Biochemist: What surface does this minibinder cover on its target, a thioredoxin domain-containing protein from Weeksellaceae?

The target sequence is MRKILVTLALTALVISCNDKKTETVTTSSSSDSTKVEQTLKEVSKDELSQLIKAKENDTIYVTNFFATWCGPCMMEIPHFKEKMKELDGKPVKFTFVSIDDKKDWNTEVKKFGEEQQLSKHILLFDGQQFDDAFFSQNFKIWRGEGIPFTLVRKGNKTEEIEGSMSKEDLDQLLATFLK

The starting binder is DDDDEILEYFYRKMQSAKDPEERKFFELMYYDYRRYRRRRRGGGRRNRRYARMIYNTFKNYYYYYEKQLA

In silico complex, binder last:
Amino acid sequence: MRKILVTLALTALVISCNDKKTETVTTSSSSDSTKVEQTLKEVSKDELSQLIKAKENDTIYVTNFFATWCGPCMMEIPHFKEKMKELDGKPVKFTFVSIDDKKDWNTEVKKFGEEQQLSKHILLFDGQQFDDAFFSQNFKIWRGEGIPFTLVRKGNKTEEIEGSMSKEDLDQLLATFLK
Amino acid sequence: DDDDEILEYFYRKMQSAKDPEERKFFELMYYDYRRYRRRRRGGGRRNRRYARMIYNTFKNYYYYYEKQLA
Repeated sequence: MRKILVTLALTALVISCNDKKTETVTTSSSSDSTKVEQTLKEVSKDELSQLIKAKENDTIYVTNFFATWCGPCMMEIPHFKEKMKELDGKPVKFTFVSIDDKKDWNTEVKKFGEEQQLSKHILLFDGQQFDDAFFSQNFKIWRGEGIPFTLVRKGNKTEEIEGSMSKEDLDQLLATFLK
Repeated sequence: DDDDEILEYFYRKMQSAKDPEERKFFELMYYDYRRYRRRRRGGGRRNRRYARMIYNTFKNYYYYYEKQLA
């Protein structure tokens, strides 16, 4: 619980509020798609399995499972954001899978994605869909004991990290994939 | 009563923290755990594995800060 991590929580307080105002409206007038869009994509259990399975390419896939109610998740996400910026342009793809209840998707999770500028990287997964088959099919070690959880894959190389990572931990982990 | 013990621990840490950032961390843990408990009790059927994941997320931090596993 380092000071940097609590800063993230502070920003979350923002108001919120504010409000729907004009921001939502600005999209209305201009573009071809007149609907303000849900930038958050829902995924089923099978879609998520296909997204995280090993691929035959050189891209490093970093998948983080989180929830907006998870304090430790909130403390580590700034480290991931910093790393995303450092690795911009490299074959590394970051995905954040929310396991929040559906009722919170259009409120807490949508707000989080907008405030953190992560909406394009968030997938919505209904945690009620978790079952033993999903875990045994997709993970060597993790069985959903808790979040945050991070899966890193490049081809058949896989690392499974339970718990929050410091920036140094994340740097060291990804260095083993970036060679 | 692990729930009560965990919740009381987060409450005590929130109240006694001197560092404002530490206080905010424990405030988040306390109120989010209260919210989780309330939803668990008021919800219909829940996937047992999902409920355990949520509970263990909070419990793991309780053990990390209270028990300090080697």

Structural biologist: Mainly loops and short helices around target Trp69, Pro72, Ile99, Phe130 and Ile147, with Asp101 and Asp132 adding negative charge. The binder meets them with its second and third helices and the connecting loop. All structures and binding effects here are computed, not measured. Each variant is compared with the reference, the best design so far.

Biochemist: Will the target be bound less tightly after N47S?

Structural biologist: No, about equally tightly in the prediction, so Asn47 stays. In a shifted pose, this loop residue loses its hydrogen bonds to the target backbone at Gln128 and Phe130, but its own backbone still bonds to Gln128. The lost bonds seem dispensable.

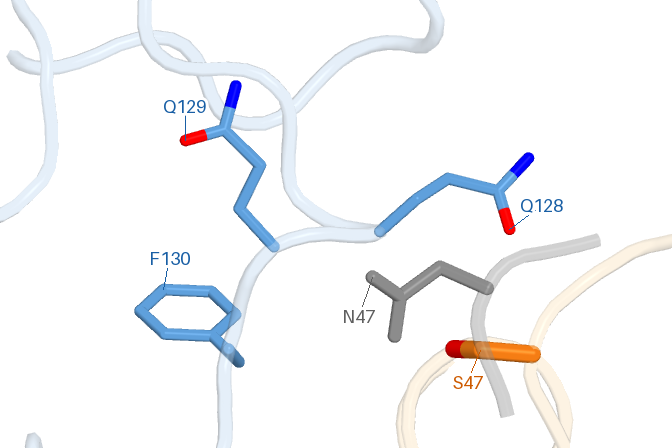
N47S near target Gln128 and Phe130, with the old side chain gray, the new one orange and target residues blue. These views use one predicted model apiece and draw its polar contacts as dashes; the text counts only contacts that most of the models share.

Biochemist: Does the variant with D32F and R46I gain or lose affinity?

Structural biologist: It gains predicted affinity and becomes the reference. On helix 2, Phe32 replaces a carboxylate against target Trp69, plausibly a better partner for an indole ring. Loop residue 46 gives up its salt bridge to target Asp101 and only grazes Gln128. The pose shifts, and neither substitution can be credited alone.

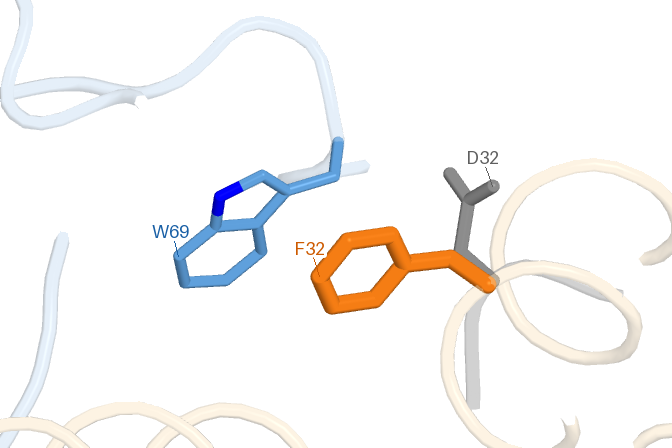
D32F beside target Trp69, with the old binder overlaid on the new pose.

Biochemist: Does Y61F weaken the interaction?

Structural biologist: No, the modelled interaction tightens, and Phe61 is kept. Either ring packs from helix 3 against target Pro72, so removing the hydroxyl probably suits this nonpolar spot. Binder Tyr65 also gains contact with target Met75.

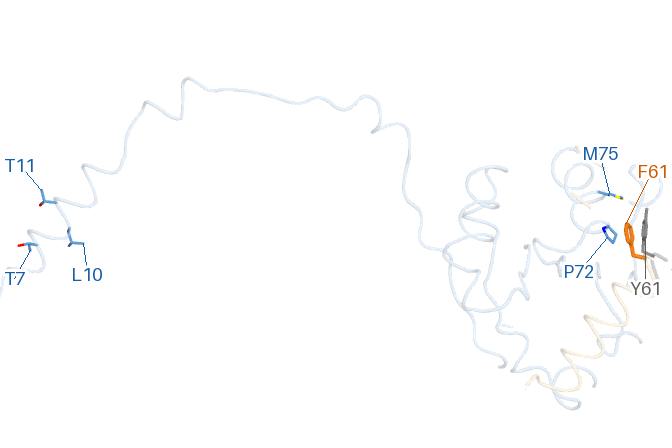
Y61F near target Pro72 and Met75.

Biochemist: Should I expect F32I, M53N and N56K to leave binding intact, or change it?

Structural biologist: Expect a change, much for the worse, with no reliable pose. The reference has Phe32 on target Trp69 and, on helix 3, Met53 among target Ile99, Phe130 and Ile147, with Asn56 bonded to the Glu145 backbone. Polar asparagine may suit that hydrophobic pocket poorly, though all three sites change together.

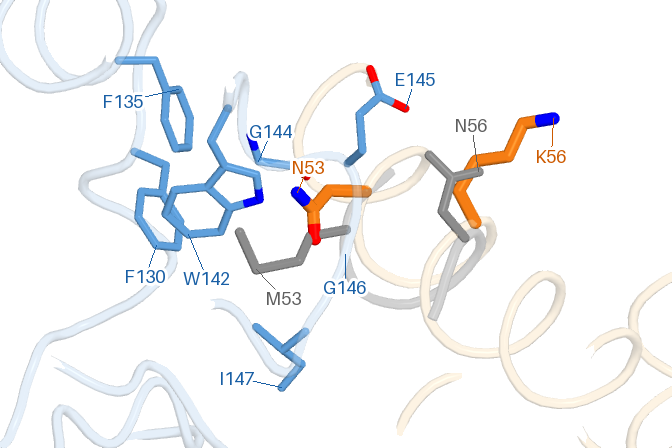
M53N and N56K overlaid on the earlier pose, near target Phe130, Glu145 and Ile147.

Biochemist: Is F32D with T57F an improvement or a regression?

Structural biologist: A large predicted regression, without a credible pose. Thr57 on helix 3 fits against target Trp69 and Ile147 and hydrogen-bonds to the latter's backbone. Phenylalanine is bulkier and has no hydroxyl. Since the starting design docks with Asp32, I suspect T57F more.

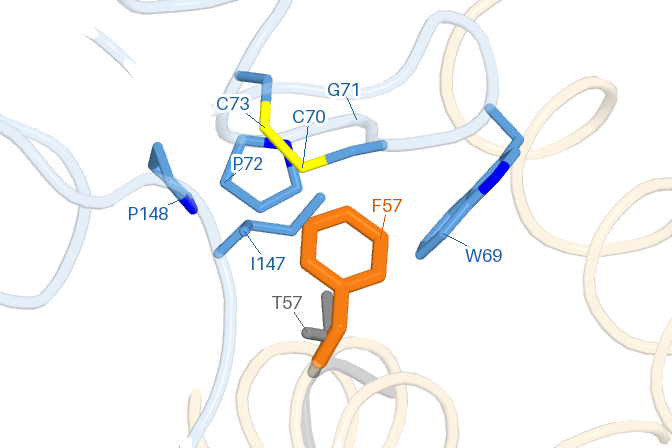
T57F overlaid on the earlier pose, near target Trp69 and Ile147.

Biochemist: Are M29L and M53E predicted to strengthen or weaken binding?

Structural biologist: To weaken it greatly, leaving the pose uncertain. In the reference, Met29 on helix 2 touches target Gly71. The likelier problem is Glu53, which would bury a charge in the pocket by target Phe130.

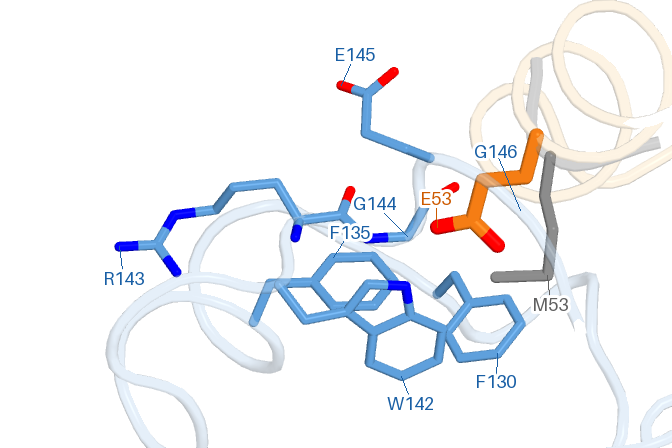
M53E overlaid on the earlier pose, near target Phe130 and Trp142.

Biochemist: Will binding be looser after F25V and R45Y?

Structural biologist: No, it is predicted to be tighter, and both are kept. On helix 2, residue 25 trades target Gly71 and Met74 for Met75, while binder Leu28 gains Trp69. Loop residue 45 keeps its backbone bond to target Gln128. The smaller valine may let the helix settle closer, but its effect isn't isolated.

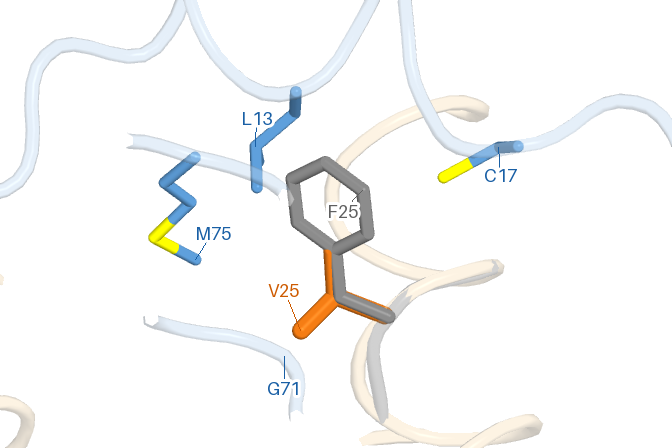
F25V near target Gly71 and Met75, with the old binder overlaid on the new pose.

Biochemist: Do M29L, F61W and L69M together gain or lose affinity?

Structural biologist: They lose much of the predicted affinity. Residue 29 leaves target Gly71 and Pro72, while Trp61 takes up those contacts and loses Met75. The larger ring may displace helix 2 as the pose shifts. Binder residue 69, near the end of helix 3, makes no lasting contact either way.

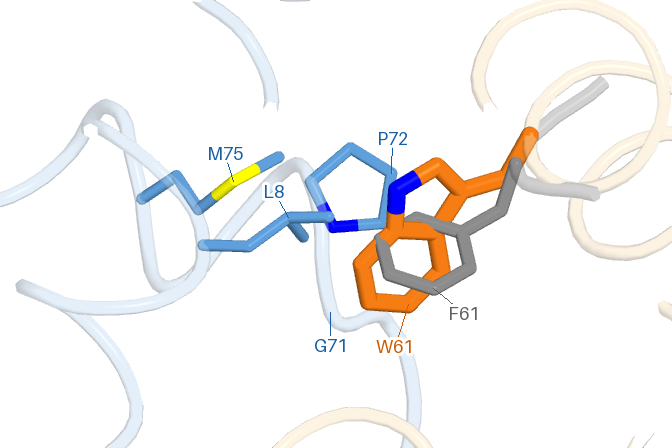
F61W near target Gly71, Pro72 and Met75.

Biochemist: Do D19E, F58V, F61L and Y65D weaken the interaction?

Structural biologist: Yes, severely in the model. On helix 3, Val58 still touches target Trp69, but Leu61 exchanges Met75 for Leu5, and binder Met29 loses its contacts in the altered pose. Residues 19 and 65 have no stable target partner. Shrinking both aromatic side chains may leave too little packing surface.

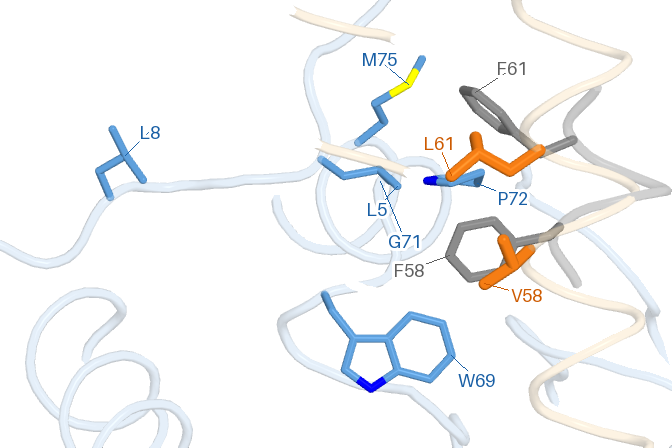
F61L and F58V near target Leu5, Trp69 and Pro72.

Biochemist: Should I expect K24N and F32L to change binding?

Structural biologist: Yes, expect it to be far worse. Asn24 on helix 2 merely brushes target Lys3, and Leu32 loses Trp69. Binder Leu28 and Met29 also disengage, suggesting that the Phe32 ring helps seat this helix.

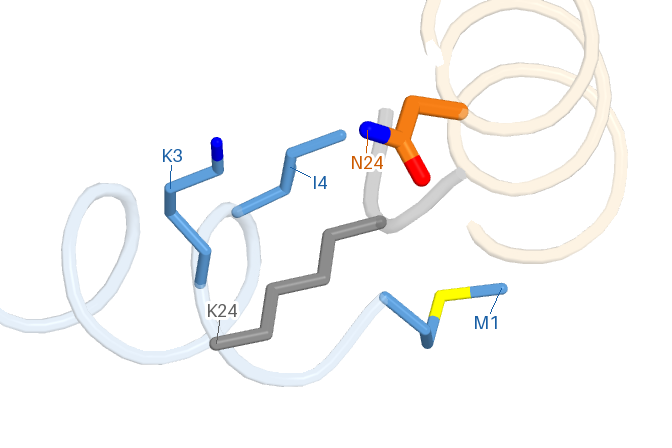
K24N near target Lys3, with the old binder overlaid on the new pose.

Biochemist: Is F32M with F61M an improvement or a regression?

Structural biologist: A predicted regression. Met32 keeps target Trp69 and adds Asp104, while Met61 keeps Pro72 but swaps Met75 for Trp69 and Cys70. The pose moves and binder Met29 loses contact. Flexible chains may hold this surface less well than flat rings.

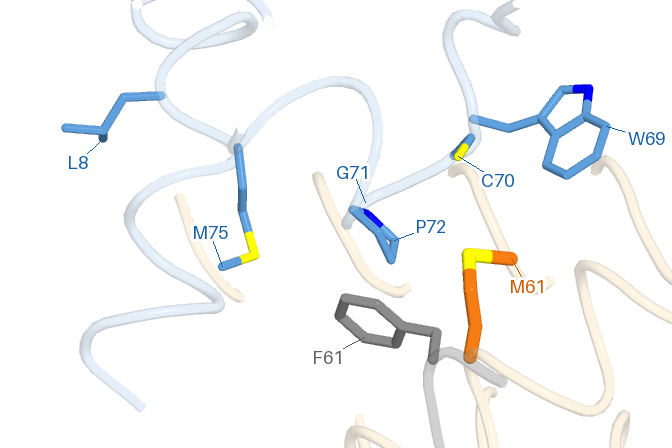
F61M near target Trp69, Cys70 and Pro72.

Biochemist: Are E22Q and N47H predicted to strengthen or weaken binding?

Structural biologist: Neither; predicted binding stays about the same, and the reference stands. Residue 22 on helix 2 stays clear of the target. His47 keeps its backbone bond and packing with target Gln128 but drops the other hydrogen bonds, again suggesting a tolerant position.

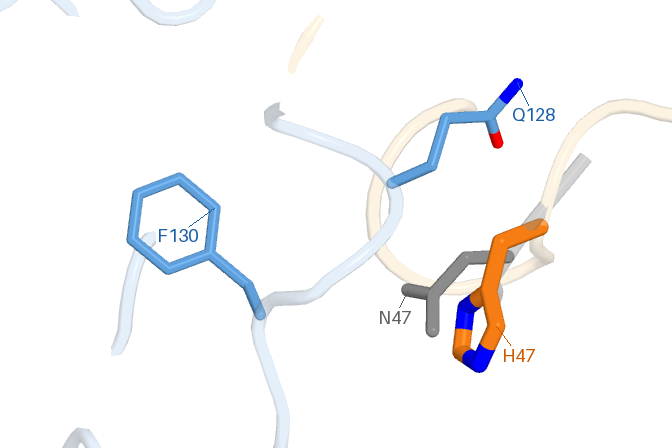
N47H near target Gln128 and Phe130.

Biochemist: Will the target be bound less tightly after Q68Y?

Structural biologist: Yes, far less tightly in the prediction. Neither residue engages the target from the end of helix 3. The pose shifts, parting binder Leu28 from target Trp69 and binder Tyr50 from Asp101, but the contacts don't explain why.

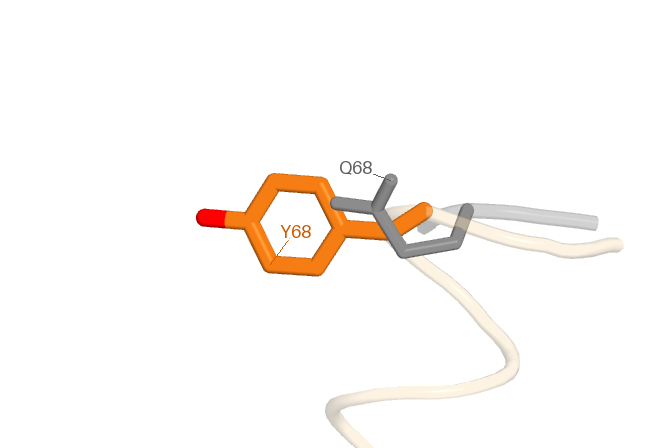
Q68Y, with the old binder overlaid on the new pose and no target residue close enough to draw.

Biochemist: Does the variant with L28T, Y63E and Y65W gain or lose affinity?

Structural biologist: It gains predicted affinity, and all three carry forward. Thr28 packs on target Trp69 as leucine does. On helix 3, Glu63 makes no steady contact and Trp65 just skims target Met75. Such small differences leave the gain unexplained.

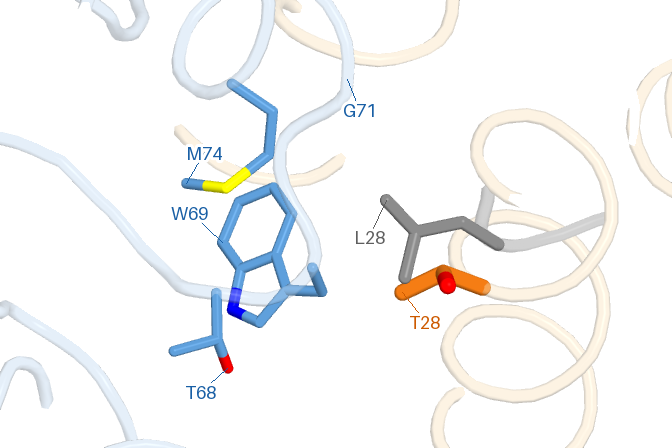
L28T near target Trp69.

Biochemist: Do E21D, Y50L, T57D and F61M weaken the interaction?

Structural biologist: Yes, drastically in the model, with no dependable pose. Glu21 on helix 2 is peripheral, but Tyr50 on helix 3 packs on target Ile99, Gly127 and Gln128 and bonds to the Ile99 backbone. Leucine lacks its hydroxyl, Asp57 would put charge beside target Trp69 and Ile147, and Met61 removes a ring from Pro72. Any of these could contribute.

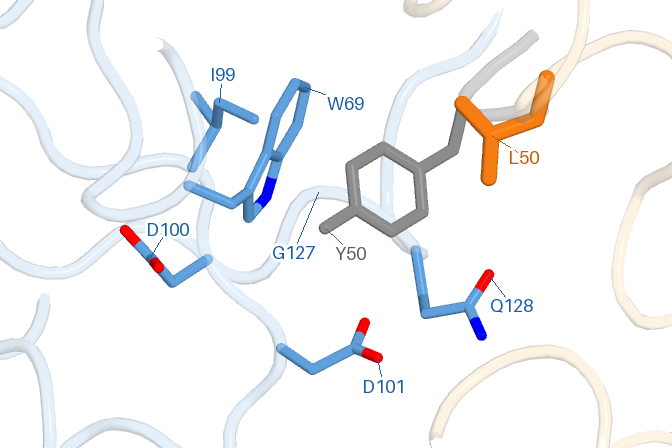
Y50L overlaid on the earlier pose, near target Ile99, Gly127 and Gln128.

Biochemist: Should I expect D2E, Q15K, M53I and Y62M to leave binding intact?

Structural biologist: Expect a change for the better; this becomes the reference. Only residue 53 touches the target, losing Trp142 but keeping Ile99, Phe130, Gly144, Gly146 and Ile147. In the adjusted pose, binder Tyr50 hydrogen-bonds to target Trp69, and binder Arg52 to the Arg143 backbone. Isoleucine preserves the pocket's hydrophobic filling, though the gain belongs to the whole set.

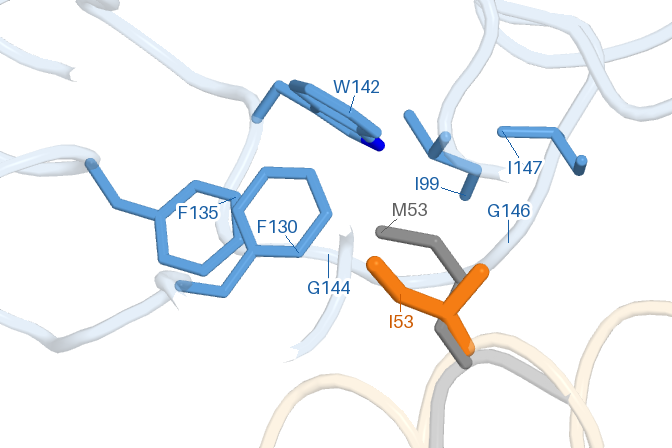
M53I among target Ile99, Phe130 and Ile147.

Biochemist: Are I46M, I54R and F61L an improvement or a regression?

Structural biologist: A large predicted regression, with no trustworthy pose. Ile46 only grazes the target, whereas Ile54 on helix 3 rests on target Trp69 and Phe61 covers Pro72 and Met75. An earlier Leu61 variant still docks, so I suspect the bulky, charged Arg54 adds to the damage.

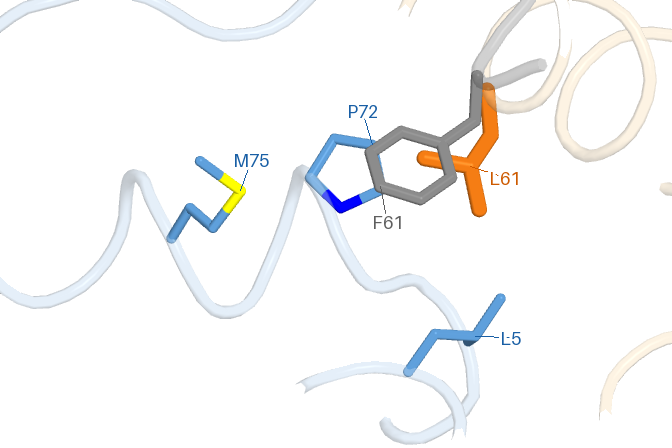
F61L near target Pro72 and Met75.

Biochemist: Is R49A predicted to strengthen or weaken binding?

Structural biologist: Neither; predicted binding is about level, so Arg49 stays. On helix 3, alanine keeps target Phe130 but loses Asp131, Phe135 and the salt bridge to Asp132. Binder Arg52 takes over that bridge, which may compensate.

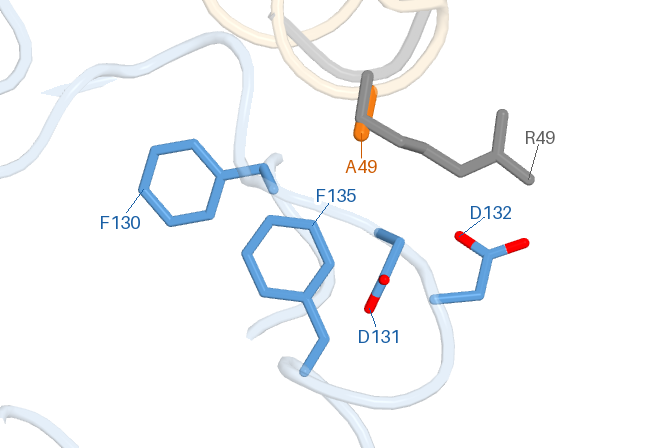
R49A near target Phe130, Asp132 and Phe135.

Biochemist: Which design is best overall?

Structural biologist: The reference formed by adding D2E, Q15K, M53I and Y62M. It has a confidently modelled interface and is predicted to bind far better than the start.

Its sequence is DEDDEILEYFYRKMKSAKDPEERKVFETMYYFYRRYRRRRRGGGYINRRYARIIYNTFKNFMEYWEKQLA

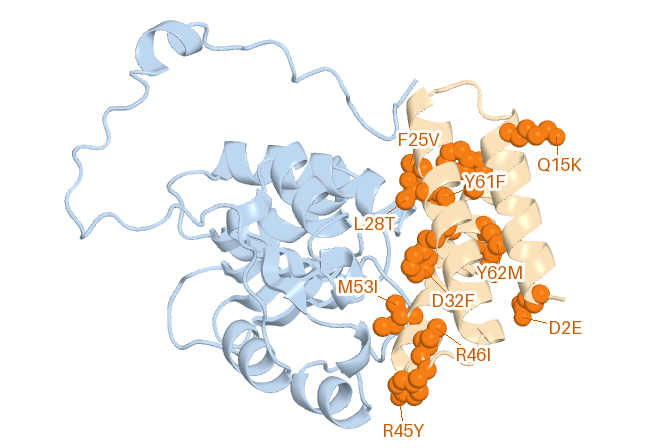
The final complex, with the target pale blue, the binder pale orange and side chains that differ from the start as orange spheres.

Biochemist: What does this target want from a binder?

Structural biologist: The predictions favor nonpolar packing around target Trp69, from binder Phe32, Ile54 and Phe58, and across target Pro72, from binder Met29 and Phe61. They favor a hydrophobic residue at binder position 53 for the pocket by target Phe130, with Tyr50 and the small Thr57 hydrogen-bonding to the target backbone. Binder positions 47 and 49 tolerate change.

They disfavor polar or charged residues at 53, charge at 54, bulk or charge at 57, and replacing phenylalanine at 32 or 61, although that evidence comes mostly from combined substitutions. They also disfavor tyrosine at 68, despite its lack of target contact.